The target was PTS system cellobiose-specific transporter subunit IIA.

Target sequence: MNEKIFEISFGIIGHAGDAKSTAHEALAEAKEGNFEKARELLKEASETLNKAHRFQTELIQAEASGEKTEMGVVLVHSQDHLMTTMNFLQLAKEFVDMYEFIFKKIG

Starting minibinder sequence: QNPYEEFLRLLASREERLALLEDVRRSTDEFERMLEEVRREAGDLLSPEVYNSVKRAIDESYDDVDEAKEAVRRQ

A model of the two together, with the target as the first chain:
Amino acid sequence: MNEKIFEISFGIIGHAGDAKSTAHEALAEAKEGNFEKARELLKEASETLNKAHRFQTELIQAEASGEKTEMGVVLVHSQDHLMTTMNFLQLAKEFVDMYEFIFKKIG
Amino acid sequence: QNPYEEFLRLLASREERLALLEDVRRSTDEFERMLEEVRREAGDLLSPEVYNSVKRAIDESYDDVDEAKEAVRRQ
């Protein structure tokens, strides 16, 4: 097994998990009315998810440079983590927007 | 016997891919429950436009999960 593929896949999974955890924190802050902090955490989650995307790009570029990579099911599974984390982050952003809208009406 | 290879096999398994998608479904269920709770508690403070925007995102998540599960099962 190519250890580089393993490292890249774990990088993707690890950063996606961190992004999801940070998005959970953003939701908790929004429920408390702390929208500046919630937005800060959403931005952090997005940046962390971008790190996972850069690992994926690294594989594509390594393949283009002639370095052989095993693109098999490990990479597909890591992409599943990216997609599912993006889904969660999108929902978290919608909910933060909704909470902020409601809190502004309360005054 | 190699923990590294066994871990990669688990990540690649059809069962693990479907389990990940089921976790997404459970999270989407939690978001849907949260939306309805907010609707009950906020009443008129939650405009129909904002409610519908969030509901569409939830519905899209369900559709995406179902499509992804079908794709995994066809493999």

All structures and binding outcomes described here were predicted by computation, not measured.

The first design, S27→E, came out ahead of the starting binder in the prediction. On the binder's second helix, serine had rested against target F88. Glutamate kept that contact and formed a salt bridge with target K20, so its reach and negative charge probably explained the gain, although binder R9 also picked up a salt bridge to target E70. This design became the running best.

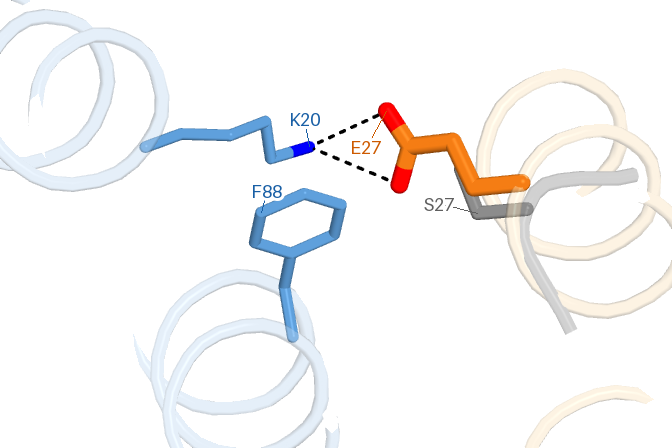
S27→E beside target K20 and F88, with the old side chain gray, the new one orange and target residues blue. Only one of the repeated predictions is pictured each time, with dashes for its possible hydrogen bonds; the description keeps to bonds found in a majority of the models.

With L10→M, the modelled interaction stayed about the same. Neither leucine nor methionine at this first-helix position made lasting contact with the target, so exchanging one hydrophobic side chain for another presumably offered little. The replacement was not kept.

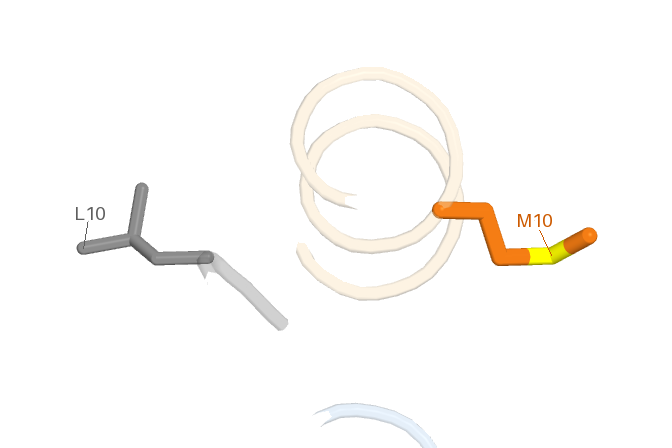
L10→M, with the old binder laid onto the new pose and no target residue near enough to draw.

L45→F + A68→R made the modelled interaction stronger. In the loop between the binder's second and third helices, phenylalanine lay against target K105 and I106, as leucine had. On the third helix, alanine had only grazed target M83, whereas arginine settled against it and formed a salt bridge with target D80. These new contacts made arginine the likelier contributor, but neither replacement was tested alone. Both joined E27 in the running best.

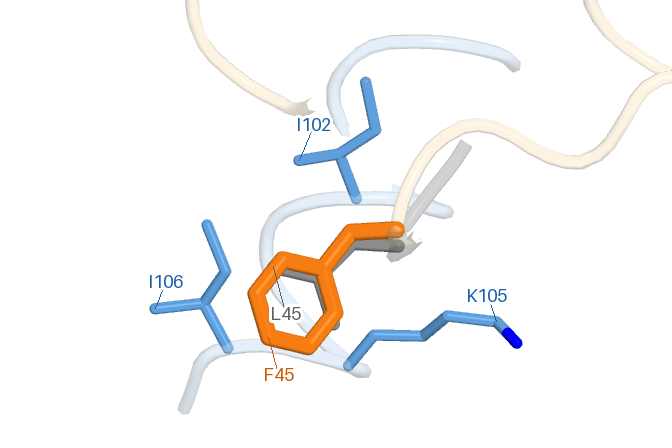
L45→F with target I102, K105 and I106.

L10→M, tried on this new background, came out level with the running best in the prediction. Binder L10 now brushed target H77, and methionine gave up that marginal contact at no apparent cost. Leucine stayed.

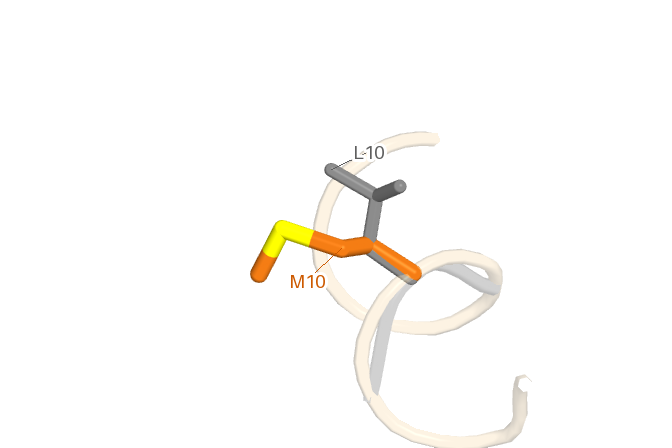
L10→M, with no target residue close enough to show.

The design T28→S + F45→A came out behind in the prediction and was dropped. Alanine in the loop still reached target I106 but no longer K105, while neither threonine nor serine at binder position 28, on the second helix, had a steady target partner. Elsewhere, binder R17 lost its salt bridge to target D80, binder V50 left target M98, and binder D64 lost a hydrogen bond to target N87. This design alone could not show which replacement was responsible.

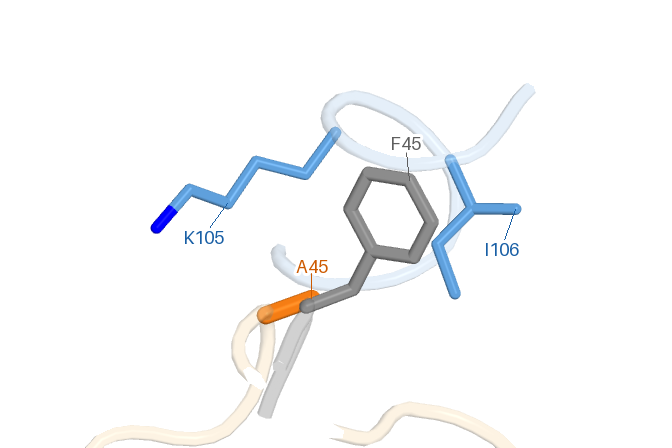
F45→A next to target K105 and I106.

F7→P left the modelled interaction essentially unchanged. The phenylalanine on the binder's first helix had lain against the aromatic target residues F6 and F10; proline only skimmed F6, and binder L11 lost touch with target I13. Proline also tends to disturb helices, though perhaps less so this near the start of one. The running best kept F7.

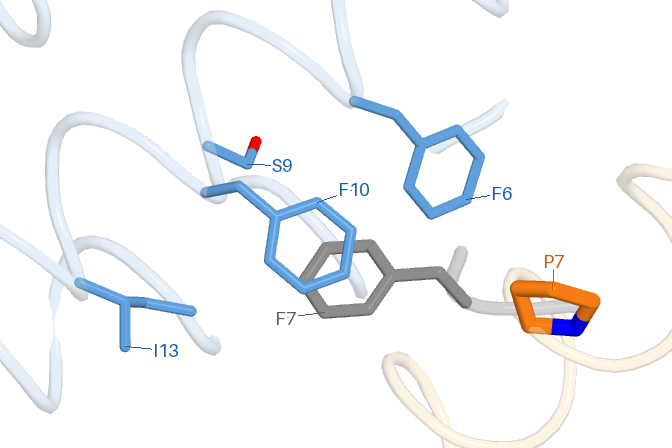
F7→P among target F6, S9, F10 and I13.

After D23→N + T28→S, the modelled interaction got weaker. Aspartate on the binder's second helix had made no regular target contact, asparagine just grazed target K20, and position 28 again had no partner. The losses lay farther away: the salt bridge from binder R17 to target D80, and the contacts of binder V50 with target M98 and F101. T28→S had now appeared in two unfavorable pairs, which made it the suspect. Neither replacement was retained.

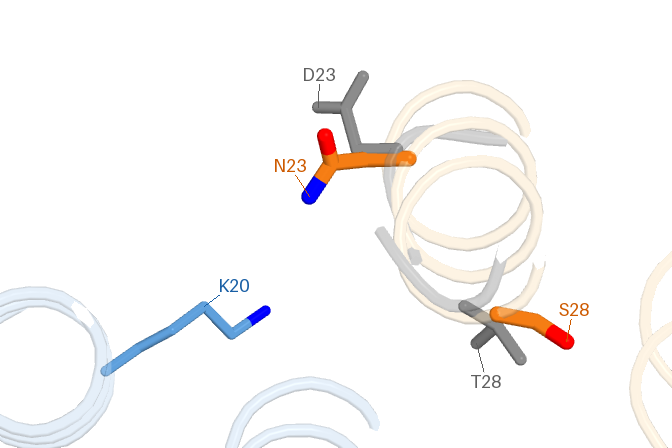
D23→N + T28→S, shown with target K20.

L10→M + F45→A came out even with the running best in the prediction and was not adopted. As before, methionine lost the faint contact with target H77, and alanine held target I106 while releasing K105. A large ring at binder position 45 therefore seemed dispensable.

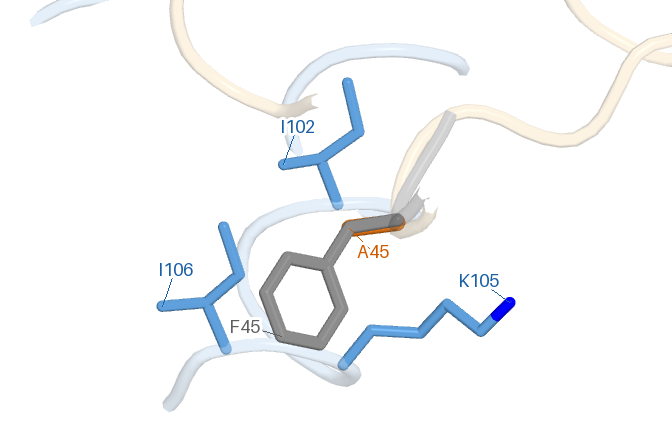
F45→A with target I102, K105 and I106.

On its own, T28→S came out behind in the prediction. Neither side chain steadily touched the target, so direct contacts did not explain the result. As in both pairs containing this replacement, binder R17 lost its bridge to target D80 and binder V50 parted from target M98. Threonine's extra methyl group may have supported the binder's own packing, and with it the placement of the helices. T28 remained.

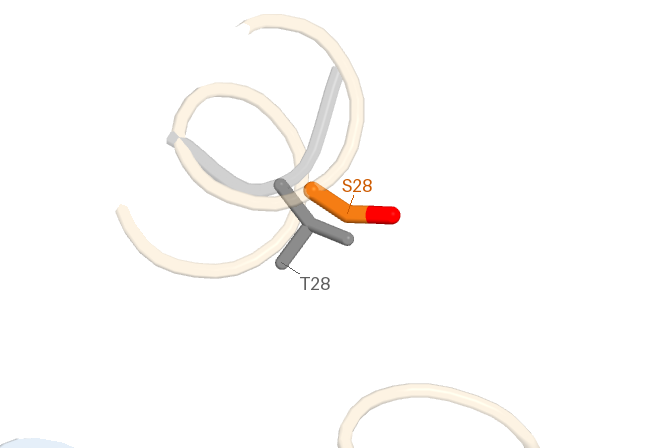
T28→S, with no target residue within drawing range.

With Y4→Q + F31→R, the modelled interaction got much weaker. Binder Y4, on the first helix, had contacted target E3 and F6, and binder F31, on the second, had nestled among target L27, F88, L91 and F95. The new design could not be placed reliably on the target, so its contacts were unknown. Putting a charge into that hydrophobic patch was a plausible cause, though losing the tyrosine could also have mattered. The pair was discarded.

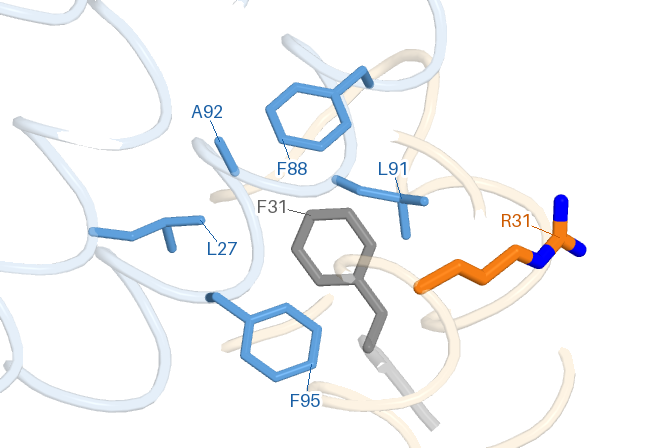
F31→R laid onto the earlier design's pose, with target L27, F88, L91, A92 and F95.

F7→P + D23→N made no appreciable difference to the modelled interaction. Proline leaned on target F6 without reaching F10, and asparagine again made only glancing contact with target K20. Both replacements appeared tolerable, but the running best stayed as it was.

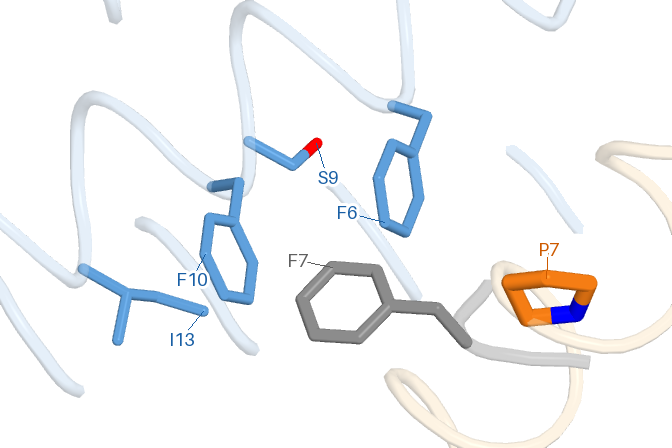
F7→P beside target F6, S9, F10 and I13.

The design I58→D came out far behind in the prediction. Isoleucine on the binder's third helix had sat against target F95; with aspartate, no dependable binding arrangement emerged. A carboxylate is costly to remove from water and favors helices poorly, so it may have disrupted the hydrophobic interface, the binder's fold, or both. I58 was kept.

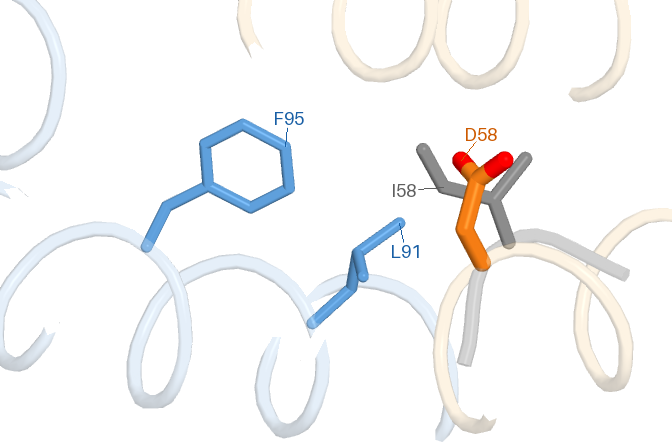
I58→D near target L91 and F95.

F31→I + V50→F made the modelled interaction much weaker and was set aside. Isoleucine retained target F88 and L91 but missed L27 and F95. On the third helix, valine had met target M98 and F101, whereas the bulkier phenylalanine met only M98. The binder's first helix also lost contacts with target N2, E3 and F6. Both replacements were hydrophobic, which suggested a problem of shape, though their effects could not be separated.

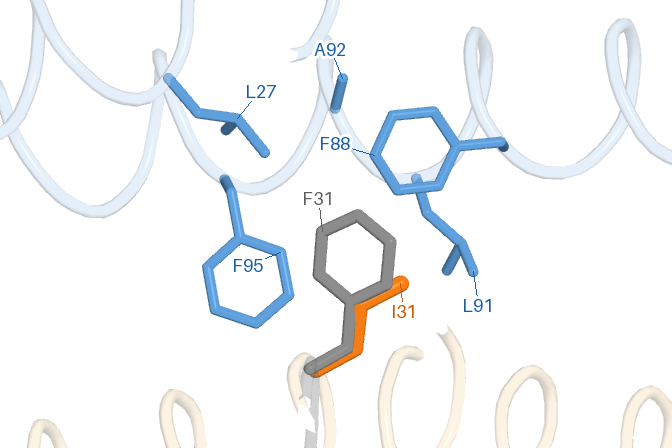
F31→I among target L27, F88, L91, A92 and F95.

F31→N alone came out far behind in the prediction. Asparagine still touched target F88, L91 and F95 but lost L27, and the binder shifted: its Y4 moved from target E3 and F6 to M83, and its F7 from target F6 to L59. A small polar amide apparently could not anchor this hydrophobic patch as the aromatic ring had. The running best retained F31.

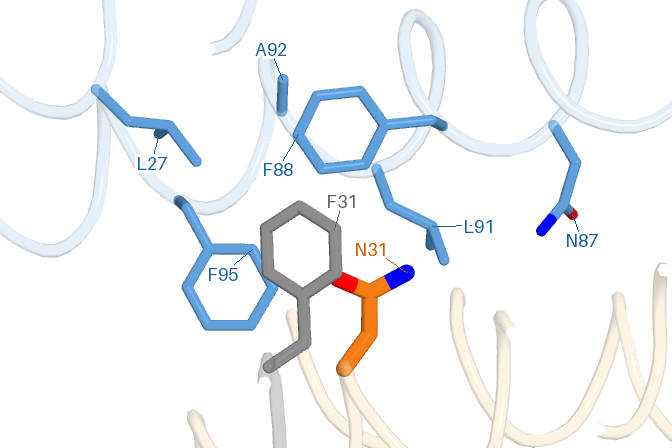
F31→N with target L27, N87, F88, L91, A92 and F95.

For D23→N + F45→A, the modelled interaction held about steady. Asparagine brushed target K20, and alanine kept target I106 without K105. Each replacement had now been harmless in every pair lacking T28→S, which supported attributing their earlier setbacks to the serine. Neither was carried forward.

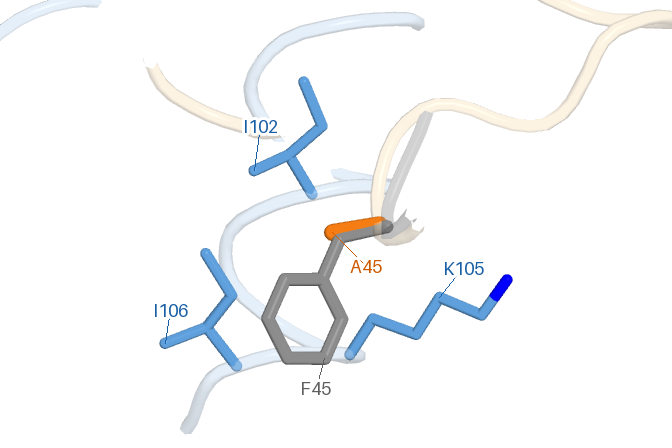
F45→A alongside target I102, K105 and I106.

R17→E + L35→F came out level in the prediction. On the second helix, arginine had touched target H77 and formed a salt bridge with target D80; glutamate hydrogen-bonded to H77 but brought a like charge near D80. Phenylalanine kept leucine's contacts with target F95 and M98. Gains may have offset losses, but the result cast doubt on the broken R17 bridge as the sole explanation for T28→S. The running best was unchanged.

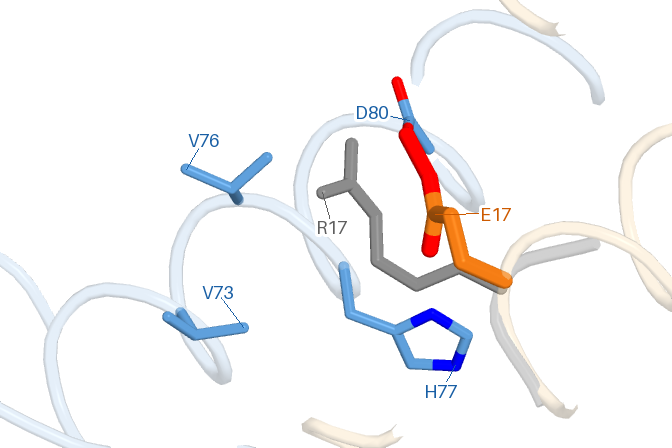
R17→E with target V73, V76, H77 and D80.

The best design overall carried S27→E + L45→F + A68→R. It came out far ahead of the starting binder in the prediction, with a confidently modelled interface.

Final sequence: QNPYEEFLRLLASREERLALLEDVRRETDEFERMLEEVRREAGDFLSPEVYNSVKRAIDESYDDVDERKEAVRRQ

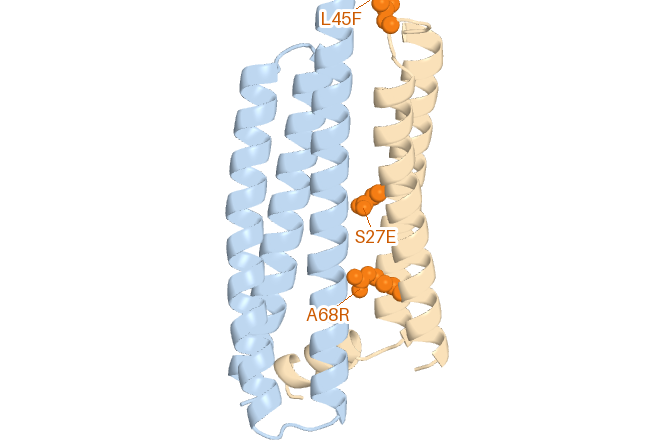
The whole final complex, with the target pale blue, the binder pale orange and side chains that differ from the start as orange spheres.

The predictions favored a binder that covered the target's hydrophobic surface around L27, F88, L91 and F95 with well-fitted nonpolar side chains, above all phenylalanine at binder position 31 and isoleucine at 58. Binder M34, L35, V38, V50 and V54 continued that face toward target M98 and F101, though none was tested alone. Beside it, long side chains of complementary charge were favored: binder E27 for target K20 and, less certainly, binder R68 for target D80. Threonine was preferred to serine at binder position 28 despite making no steady target contact.

Binder positions 7, 10, 23 and 45 tolerated the replacements tried, as did 17 and 35 when changed together. The changes to avoid, according to the predictions, were polar or charged residues at binder position 31, aspartate at 58, serine at 28, and the combination of a smaller branched side chain at 31 with a bulky ring at 50.